# Side-chain swaps in a nanobody against a thioredoxin-like protein

The target was a protein from Streptosporangiales, annotated as a thiol-disulfide isomerase or thioredoxin.

Target sequence, possibly a single domain: MTGPTIDEIGGPRGERATLVLFSTAFCAPCRATRRVLNEVAAIVSGVAVVEVDAESRLDLVRGLDVTSTPTVLVLDGAGAIVKRASGQPRKIDVIAALGAV

Starting nanobody, numbered straight along the chain: QVQLQESGGGLVQPGGSLRLSCAASGSISSFGTVGWYRQDPGKGRELVALILSDGRTLYAGSVKGRFTISRDNAKNTVYLEMSSLKPEDTAVYYCNAEDEDVYGPDGEFWGQGTQVTVSS

Modelled complex:
């Protein structure tokens, strides 16, 4: 199901890119992923981080086919999904994804 | 197995310069991203600079133009050259390295830290 639009994800958008993190409570890999995304966004200008509680937003989980947490979506400046990663990413992988937008 | 040792910290006046070194011991030459972090008393560590395995460098906005990260692969050493230092640069500076081949926290290493103090 390719239901809800990416616009249904609240929070700020980055002029260059937006990193969307799907997470749950009591998830150590999710906490580690949040740290990595925030660190990279602090260095790469024009990047916002938005966290979605997967348990509160089952509509987005189903509509965007999120199958595990953490999951990171990379949105370009127009809000289109250009990359998706499941599991905790490394800093170099996040930076490489941002270079593609 | 991989051990990181920082050096080069000290007390300096505002406007001064320091060069921090982070030396890696061991035979591992496959680690990828190396970074410098700093931590003020009572605050979390903030990322200051990164050097990627492909040689690209990234800097926090607060230090861009004043700090330069570089890497000497022959010596397994990463440097942070700091110039135009300000009192707000006072912190313990930590070196951090990621193993290119090991996913997750087991592939991340930290040094013990070196104190930089910029007195006004």
């Amino acid at each position: 199901m390719t239901g809800p639009t990416i616009d249904e994800i609240g929070g700020p958008r980055g002029e260059r890119a937006t990193l969307v993190l799907f997470s749950t409570a009591f998830c150590a890999p999710c906490r580690a992923t949040r740290r990595v995304l925030n660190e990279v966004a602090a260095i790469v200008s024009g990047v916002a981080v938005v966290e979605v509680d997967a348990e509160s937003r089952l509509d987005l989980v189903r509509g965007l086919d999120v199958t595990s947490t953490p999951t990171v979506l990379v949105l370009d400046g127009a809000g289109a999904i250009v990359k998706r990663a499941s599991g905790q990413p490394r800093k170099i992988d996040v930076i490489a994804a941002l270079g593609a937008v | 197995q991989v051990q990181l040792q920082e050096s080069g910290g000290g007390l300096v006046q505002p406007g001064g310069s320091l060069r921090l070194s982070c030396a890696a011991s061991g035979s591992i030459s496959s680690f990828g991203t190396v970074g410098w972090y700093r931590q003020d008393p009572g605050k979390g560590r903030e990322l200051v600079a990164l050097i990627l395995s492909d040689g690209r460098t990234l800097y926090a906005g607060s230090v861009k133009g004043r700090f330069t990260i570089s890497r000497d692969n022959a010596k397994n050493t990463v440097y942070l050259e700091m110039s135009s230092l300000k009192p707000e640069d006072t912190a313990v500076y930590y070196c951090n390295a990621e193993d290119e081949d090991v996913y997750g926290p087991d592939g991340e290493f930290w040094g013990q830290g070196t104190q930089v103090t910029v007195s006004s």

However plausible they look, the structures and binding effects here were all computed, not measured.

## The binder's CDR3 and CDR1 loops

The first step swapped the binder's tyrosine 103 to leucine in CDR3. The starting design had no reliable placement on the target, so the tyrosine had no known partner. With this swap, the binder was predicted to bind less readily. It still could not be placed, leaving no contacts to explain the drop, and the starting design remained the current lead.

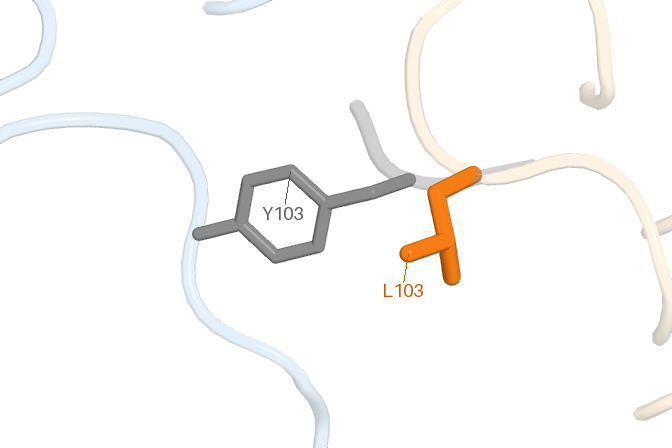
Tyrosine 103 to leucine, with the old binder laid onto the new pose, the old side chain gray and the new one orange; target residues, blue in these close-ups, are too distant to appear. Throughout, dashed lines are the polar contacts of just the one model drawn; the text follows the consensus of the predictions, so the two can differ.

Next came asparagine 96 to glutamate at the base of CDR3, another residue with no assignable contacts. The mutant was classed as strongly affinity-enhancing in the prediction and became the current lead. The complex now had a well-defined pose, in which Glu96 formed a salt bridge with the target's Lys91. The added negative charge probably gave that lysine a partner and helped fix the binder's orientation.

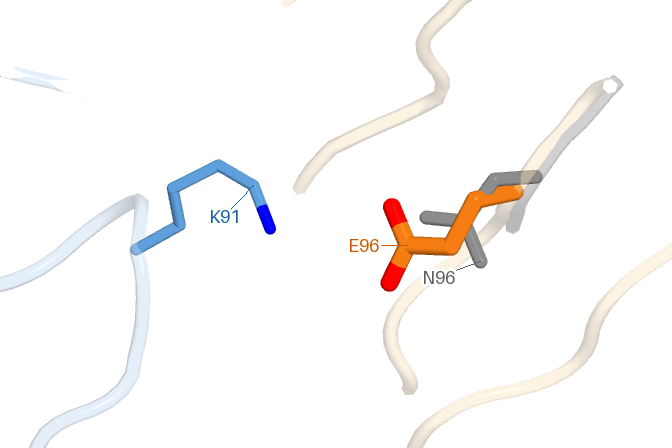
Asparagine 96 to glutamate, shown with the target's Lys91.

In CDR1, glycine 32 to phenylalanine replaced a residue that only grazed the target's Ile92. The predicted call was reduced binding, and the swap was dropped. The ring found no stable contact, and the binder's Thr33 lost its packing against Ile92 while its Glu100 moved against that residue. Phenylalanine was probably too bulky to fit without disturbing its neighbors.

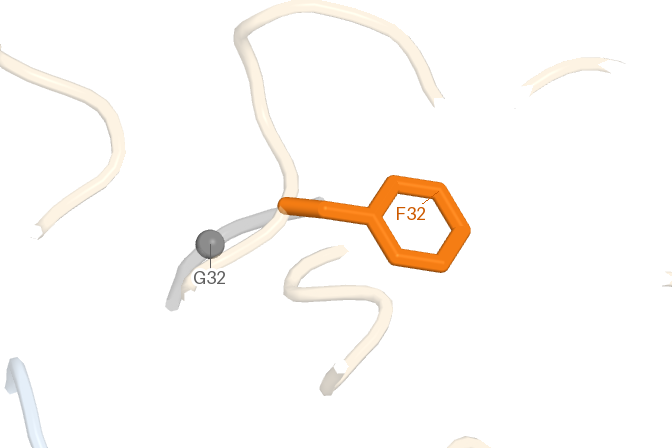
Glycine 32 to phenylalanine, with the old binder laid onto the new pose and no target residue near enough to draw.

Next door, threonine 33 to isoleucine changed a side chain that rested on the target's Ile92. Set against the current lead, this variant was a weaker binder in the model and was discarded. Ile33 touched both Lys91 and Ile92, and the binder's Leu50 picked up the target's Ile43. However, the Glu96 salt bridge disappeared, as did the packing of the binder's Tyr37 on the target's Glu39. A larger, greasy group beside Lys91 seemed to cost more than it brought.

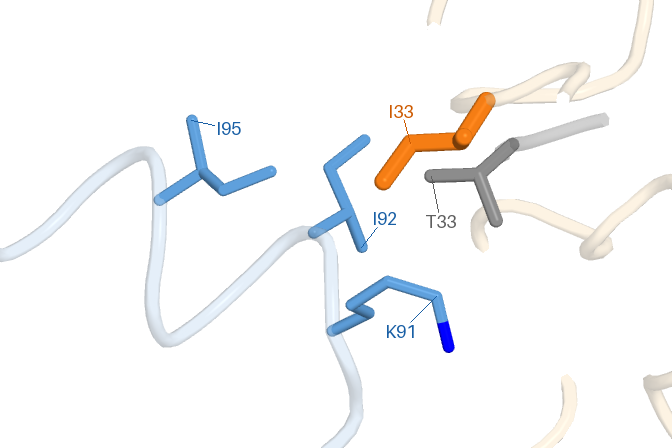
Threonine 33 to isoleucine, shown with the target's Lys91, Ile92 and Ile95.

Back in CDR3, glycine 104 to isoleucine altered a residue that just brushed the target's Gln88. The binder was now expected to bind much less readily, so the glycine stayed. No dependable pose remained. Glycine allows backbone angles that other residues resist, and the loop may have needed that freedom, or simply the space.

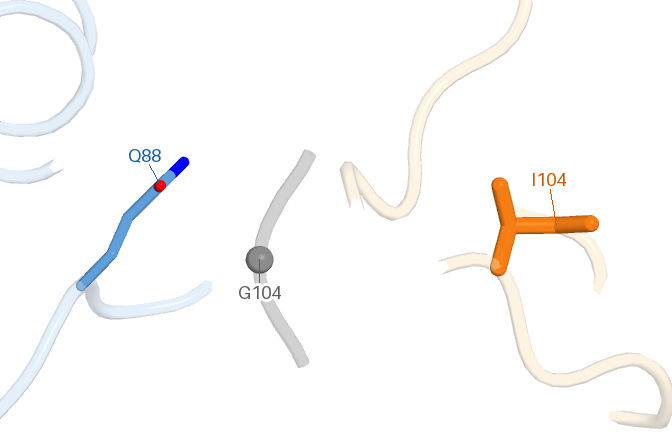
Glycine 104 to isoleucine, laid onto the earlier design's pose beside the target's Gln88.

## CDR2 packing and the polar contacts of CDR3

The following step was leucine 52 to isoleucine in CDR2, where the leucine lay against the target's Ile95. This mutant came out as affinity-enhancing in the calculation and took over as the current lead. Ile52 reached both Ile92 and Ile95, and the binder's Leu50 gained contact with the target's Ile43. The two side chains are the same size, so branching closer to the backbone probably just fitted these helical isoleucines better.

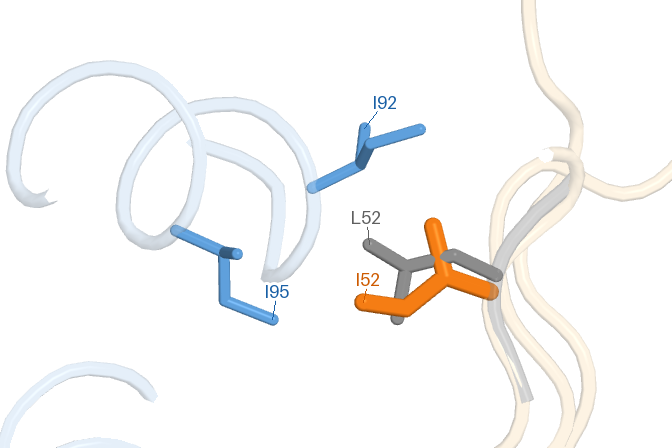
Leucine 52 to isoleucine, shown with the target's Ile92 and Ile95.

Then came tyrosine 103 to arginine. In the current lead, the tyrosine packed against the target's Arg90 and Asp93 and hydrogen-bonded to both. The prediction was essentially no effect on binding, and the tyrosine was retained. Arg103 made a salt bridge with Asp93 and a hydrogen bond to the target's Gln88 backbone, but it also sat near the positive Arg90. Attraction and repulsion may have roughly cancelled.

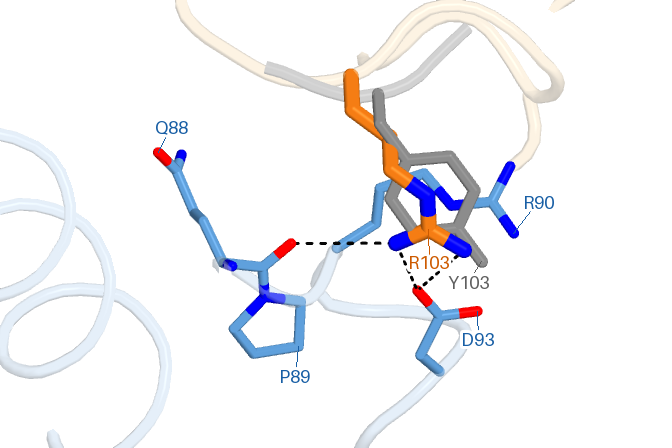
Tyrosine 103 to arginine, shown with the target's Gln88, Pro89, Arg90 and Asp93.

Leucine 58 to isoleucine changed a CDR2 residue nestled against the target's Ile43 and Ile95. The variant was modelled as about equivalent to the current lead and was not adopted. Ile58 kept both contacts and added the target's Val44. Rearranging the same amount of hydrocarbon apparently gained little here, even with an extra neighbor.

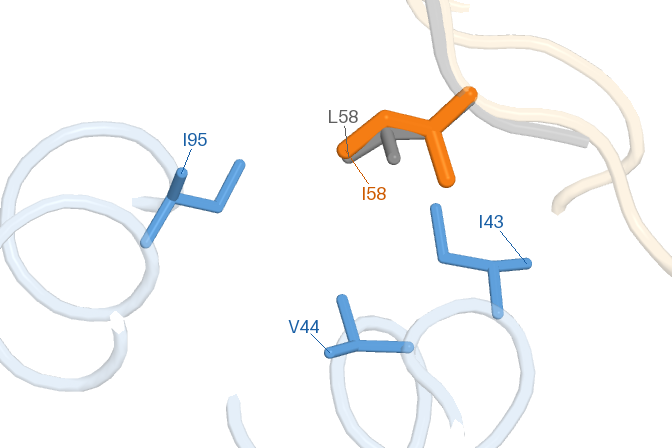
Leucine 58 to isoleucine, shown with the target's Ile43, Val44 and Ile95.

Glutamate 108 to phenylalanine, in CDR3, replaced an acid that formed a salt bridge with the target's Arg35 and a hydrogen bond with its Gln88. The binder was predicted to bind far less readily, and the swap was rejected. The complex could no longer be placed with confidence. A phenyl ring can reproduce neither polar interaction, which was the likely cause.

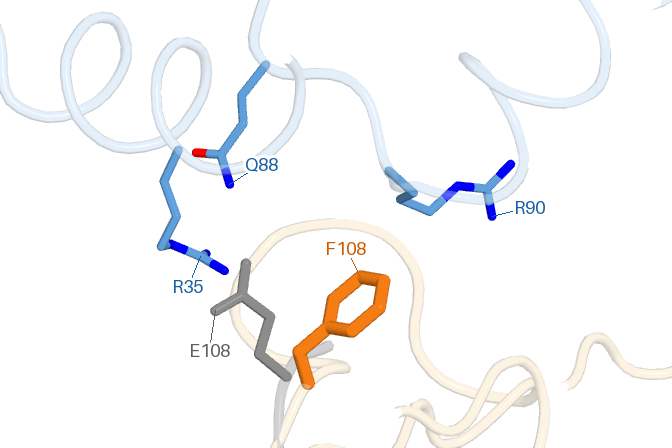
Glutamate 108 to phenylalanine, laid onto the earlier design's pose with the target's Arg35, Gln88 and Arg90.

Tyrosine 103 to glutamine again removed the side chain that packed and hydrogen-bonded with the target's Arg90 and Asp93. Its computed classification was roughly affinity-neutral, leaving the current lead in place. Gln103 lay against the target's Gln88 and hydrogen-bonded to the backbone there and at Ser86. The binder's Glu98 also gained a hydrogen bond to the target's Ile92 backbone. One set of polar contacts seemed to substitute for another.

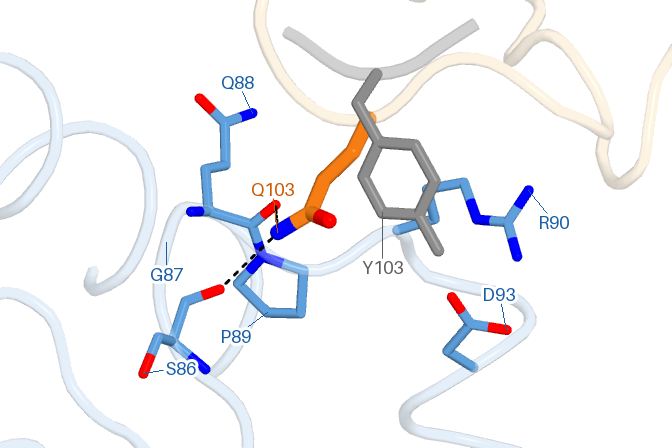
Tyrosine 103 to glutamine, shown with the target's stretch from Ser86 to Arg90, plus Asp93.

Glycine 104 to serine revisited the residue that skimmed the target's Gln88. The predicted call was sharply reduced binding, and the glycine was kept. As with isoleucine, the pose became unreliable. Since even a small polar side chain did this, the loop probably depended on glycine's backbone flexibility or had almost no room at this spot.

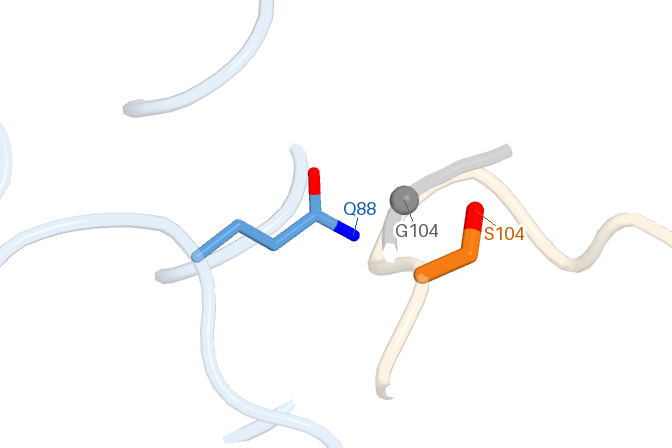
Glycine 104 to serine, laid onto the earlier design's pose beside the target's Gln88.

## The target's isoleucine-rich surface

The next step, leucine 58 to phenylalanine, returned to the binder's contact with the target's Ile43 and Ile95. Compared with the current lead, this variant was a stronger binder in the prediction, and it was carried forward. Phe58 covered Ile43, Val44 and Ile95. Isoleucine had reached the same residues without benefit, so the gain probably came from the broad ring burying more of this nonpolar surface.

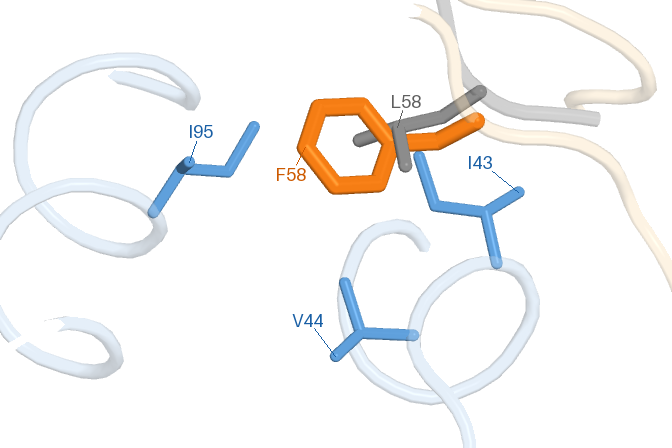
Leucine 58 to phenylalanine, shown with the target's Ile43, Val44 and Ile95.

Phenylalanine 58 to serine then replaced the ring spanning the target's Ile43, Val44 and Ile95. The binder was expected to bind much less readily, so Phe58 stayed. Serine touched only Ile43. A short polar side chain presumably left much of the hydrophobic patch uncovered.

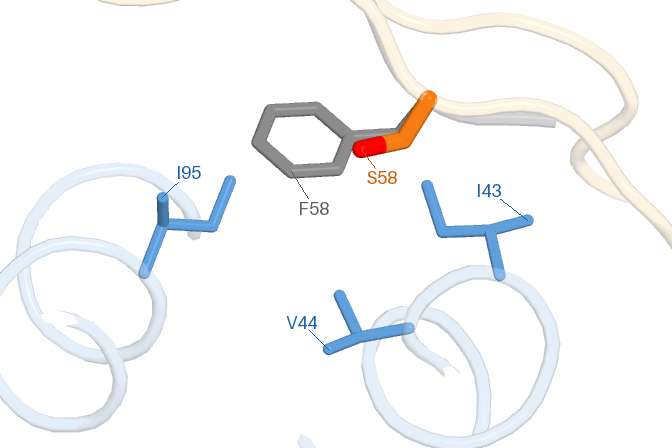
Phenylalanine 58 to serine, shown with the target's Ile43, Val44 and Ile95.

In CDR1, glycine 32 to alanine added a methyl group where the binder had only glancing contact with the target's Ile92. The mutant was classed as affinity-enhancing by prediction and became the current lead. Ala32 packed properly against Ile92, although two hydrogen bonds were lost: the binder's Glu98 to the target's Lys91 backbone, and its Tyr103 to the target's Asp93. Taken with the phenylalanine result, this suggested a small gap that a methyl could fill but a ring could not enter.

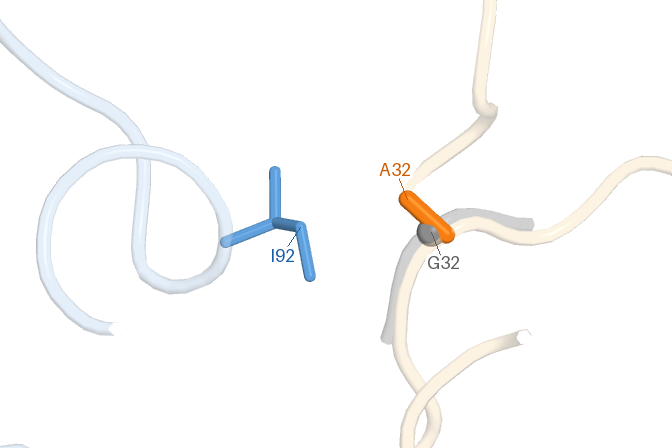
Glycine 32 to alanine, shown with the target's Ile92.

Phenylalanine 58 to isoleucine was another swap of the ring lying across the target's Ile43, Val44 and Ile95. The computed call was greatly reduced binding, and it was set aside. Ile58 held on to Ile43 and Ile95 but this time missed Val44. Isoleucine had earlier only matched leucine, which phenylalanine then beat, so the direction made sense. Being hydrophobic was apparently not enough without the ring's size and shape.

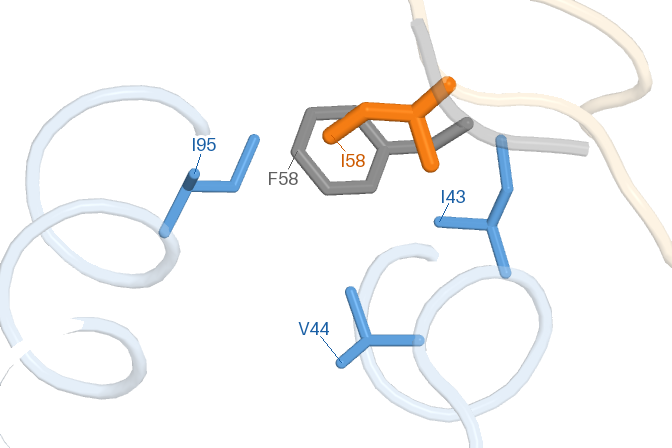
Phenylalanine 58 to isoleucine, shown with the target's Ile43, Val44 and Ile95.

## Around the target's Arg90 and Lys91

Tyrosine 103 to glutamine came up again, now in a design where the tyrosine packed and hydrogen-bonded with the target's Arg90 alone. The variant was predicted to bind about as well as the current lead, which was kept. Gln103 still leaned on Arg90, without the hydrogen bond. That bond probably contributed little, in line with the earlier tolerance for polar replacements.

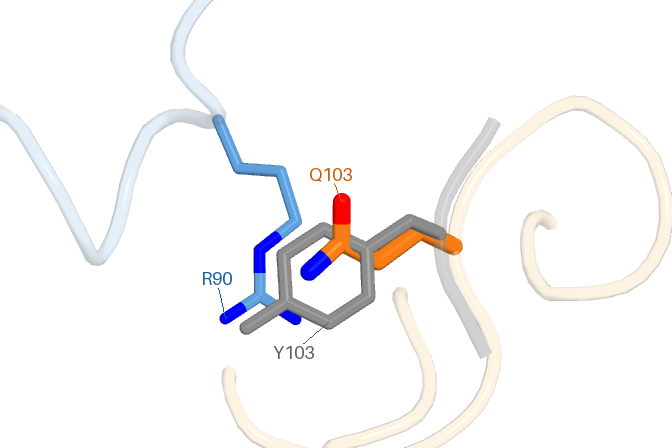
Tyrosine 103 to glutamine, shown with the target's Arg90.

Leucine 50 to isoleucine changed a CDR2 residue packed against the target's Ile43 and Lys91. The binder was modelled as binding less readily, and the leucine stayed. Ile50 touched the same two residues, but the backbone hydrogen bond from the binder's Asp99 to the target's Arg90 was lost. The different branching may have nudged the interface, though the local contacts did not explain how.

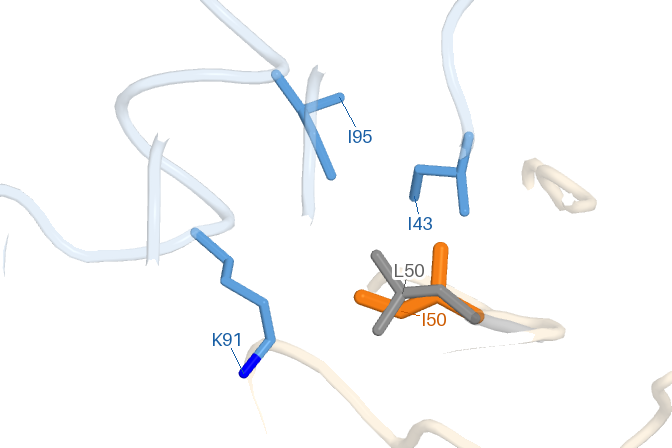
Leucine 50 to isoleucine, shown with the target's Ile43, Lys91 and Ile95.

Glutamate 100 to tyrosine replaced a CDR3 residue that hydrogen-bonded to the target's Arg90 through its own backbone. The predicted classification was about affinity-neutral, and the swap was not taken up. Tyr100 made the same bond. Because the main chain supplied the contact, the side chain probably mattered little.

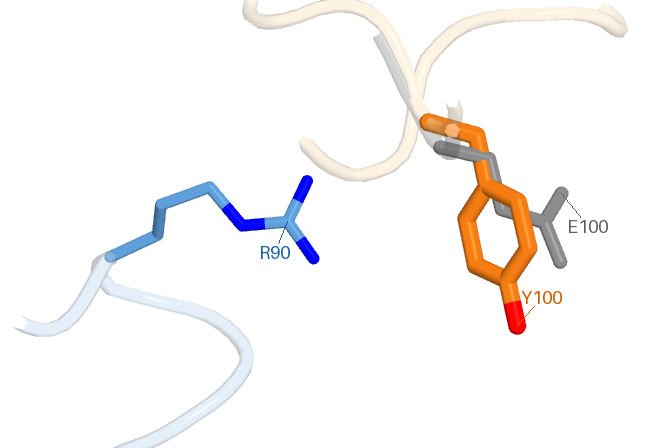
Glutamate 100 to tyrosine, shown with the target's Arg90.

## What this target wants from a binder

The best design carried four swaps: asparagine 96 to glutamate, leucine 52 to isoleucine, leucine 58 to phenylalanine and glycine 32 to alanine. It was predicted to bind far better than the starting nanobody, with a confidently modelled interface.

Final sequence: QVQLQESGGGLVQPGGSLRLSCAASGSISSFATVGWYRQDPGKGRELVALIISDGRTFYAGSVKGRFTISRDNAKNTVYLEMSSLKPEDTAVYYCEAEDEDVYGPDGEFWGQGTQVTVSS

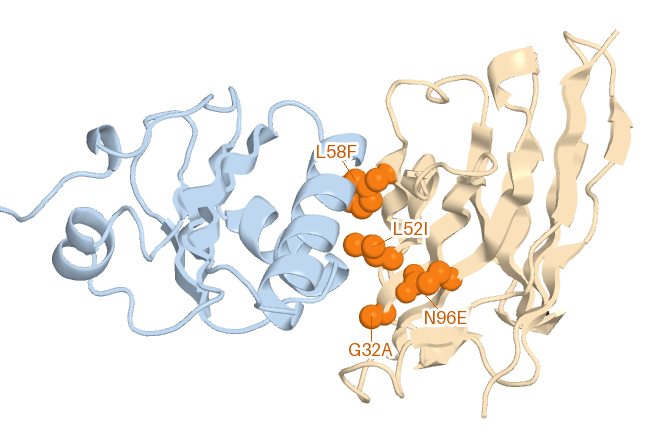
The whole final complex, with the target pale blue, the binder pale orange and the side chains that differ from the start as orange spheres.

The predictions favored acidic partners for the target's Lys91. The binder's Glu96 and Glu98 both formed salt bridges with it in the final model, and the framework's Tyr37 hydrogen-bonded to both Lys91 and the target's Glu39.

They also favored closely fitted nonpolar side chains over the target's Ile43, Val44, Ile92 and Ile95. On the binder, that meant an aromatic ring at 58, isoleucine at 52, leucine at 50 and small residues in CDR1, namely Ala32 and Thr33. The framework's Leu47 added packing against the target's Glu39 and Ile43.

Near the target's Arg90, the models were more permissive. Binder positions 99 and 100 made contact through the backbone, and tyrosine, arginine and glutamine served about equally at 103.

The predictions argued against bulk at binder positions 32 and 33, a smaller side chain at 58, and isoleucine at 50. They strongly favored keeping Gly104, where neither replacement was tolerated. They also favored keeping Glu108 over a nonpolar ring, although its earlier salt bridge with the target's Arg35 was not among the final model's contacts.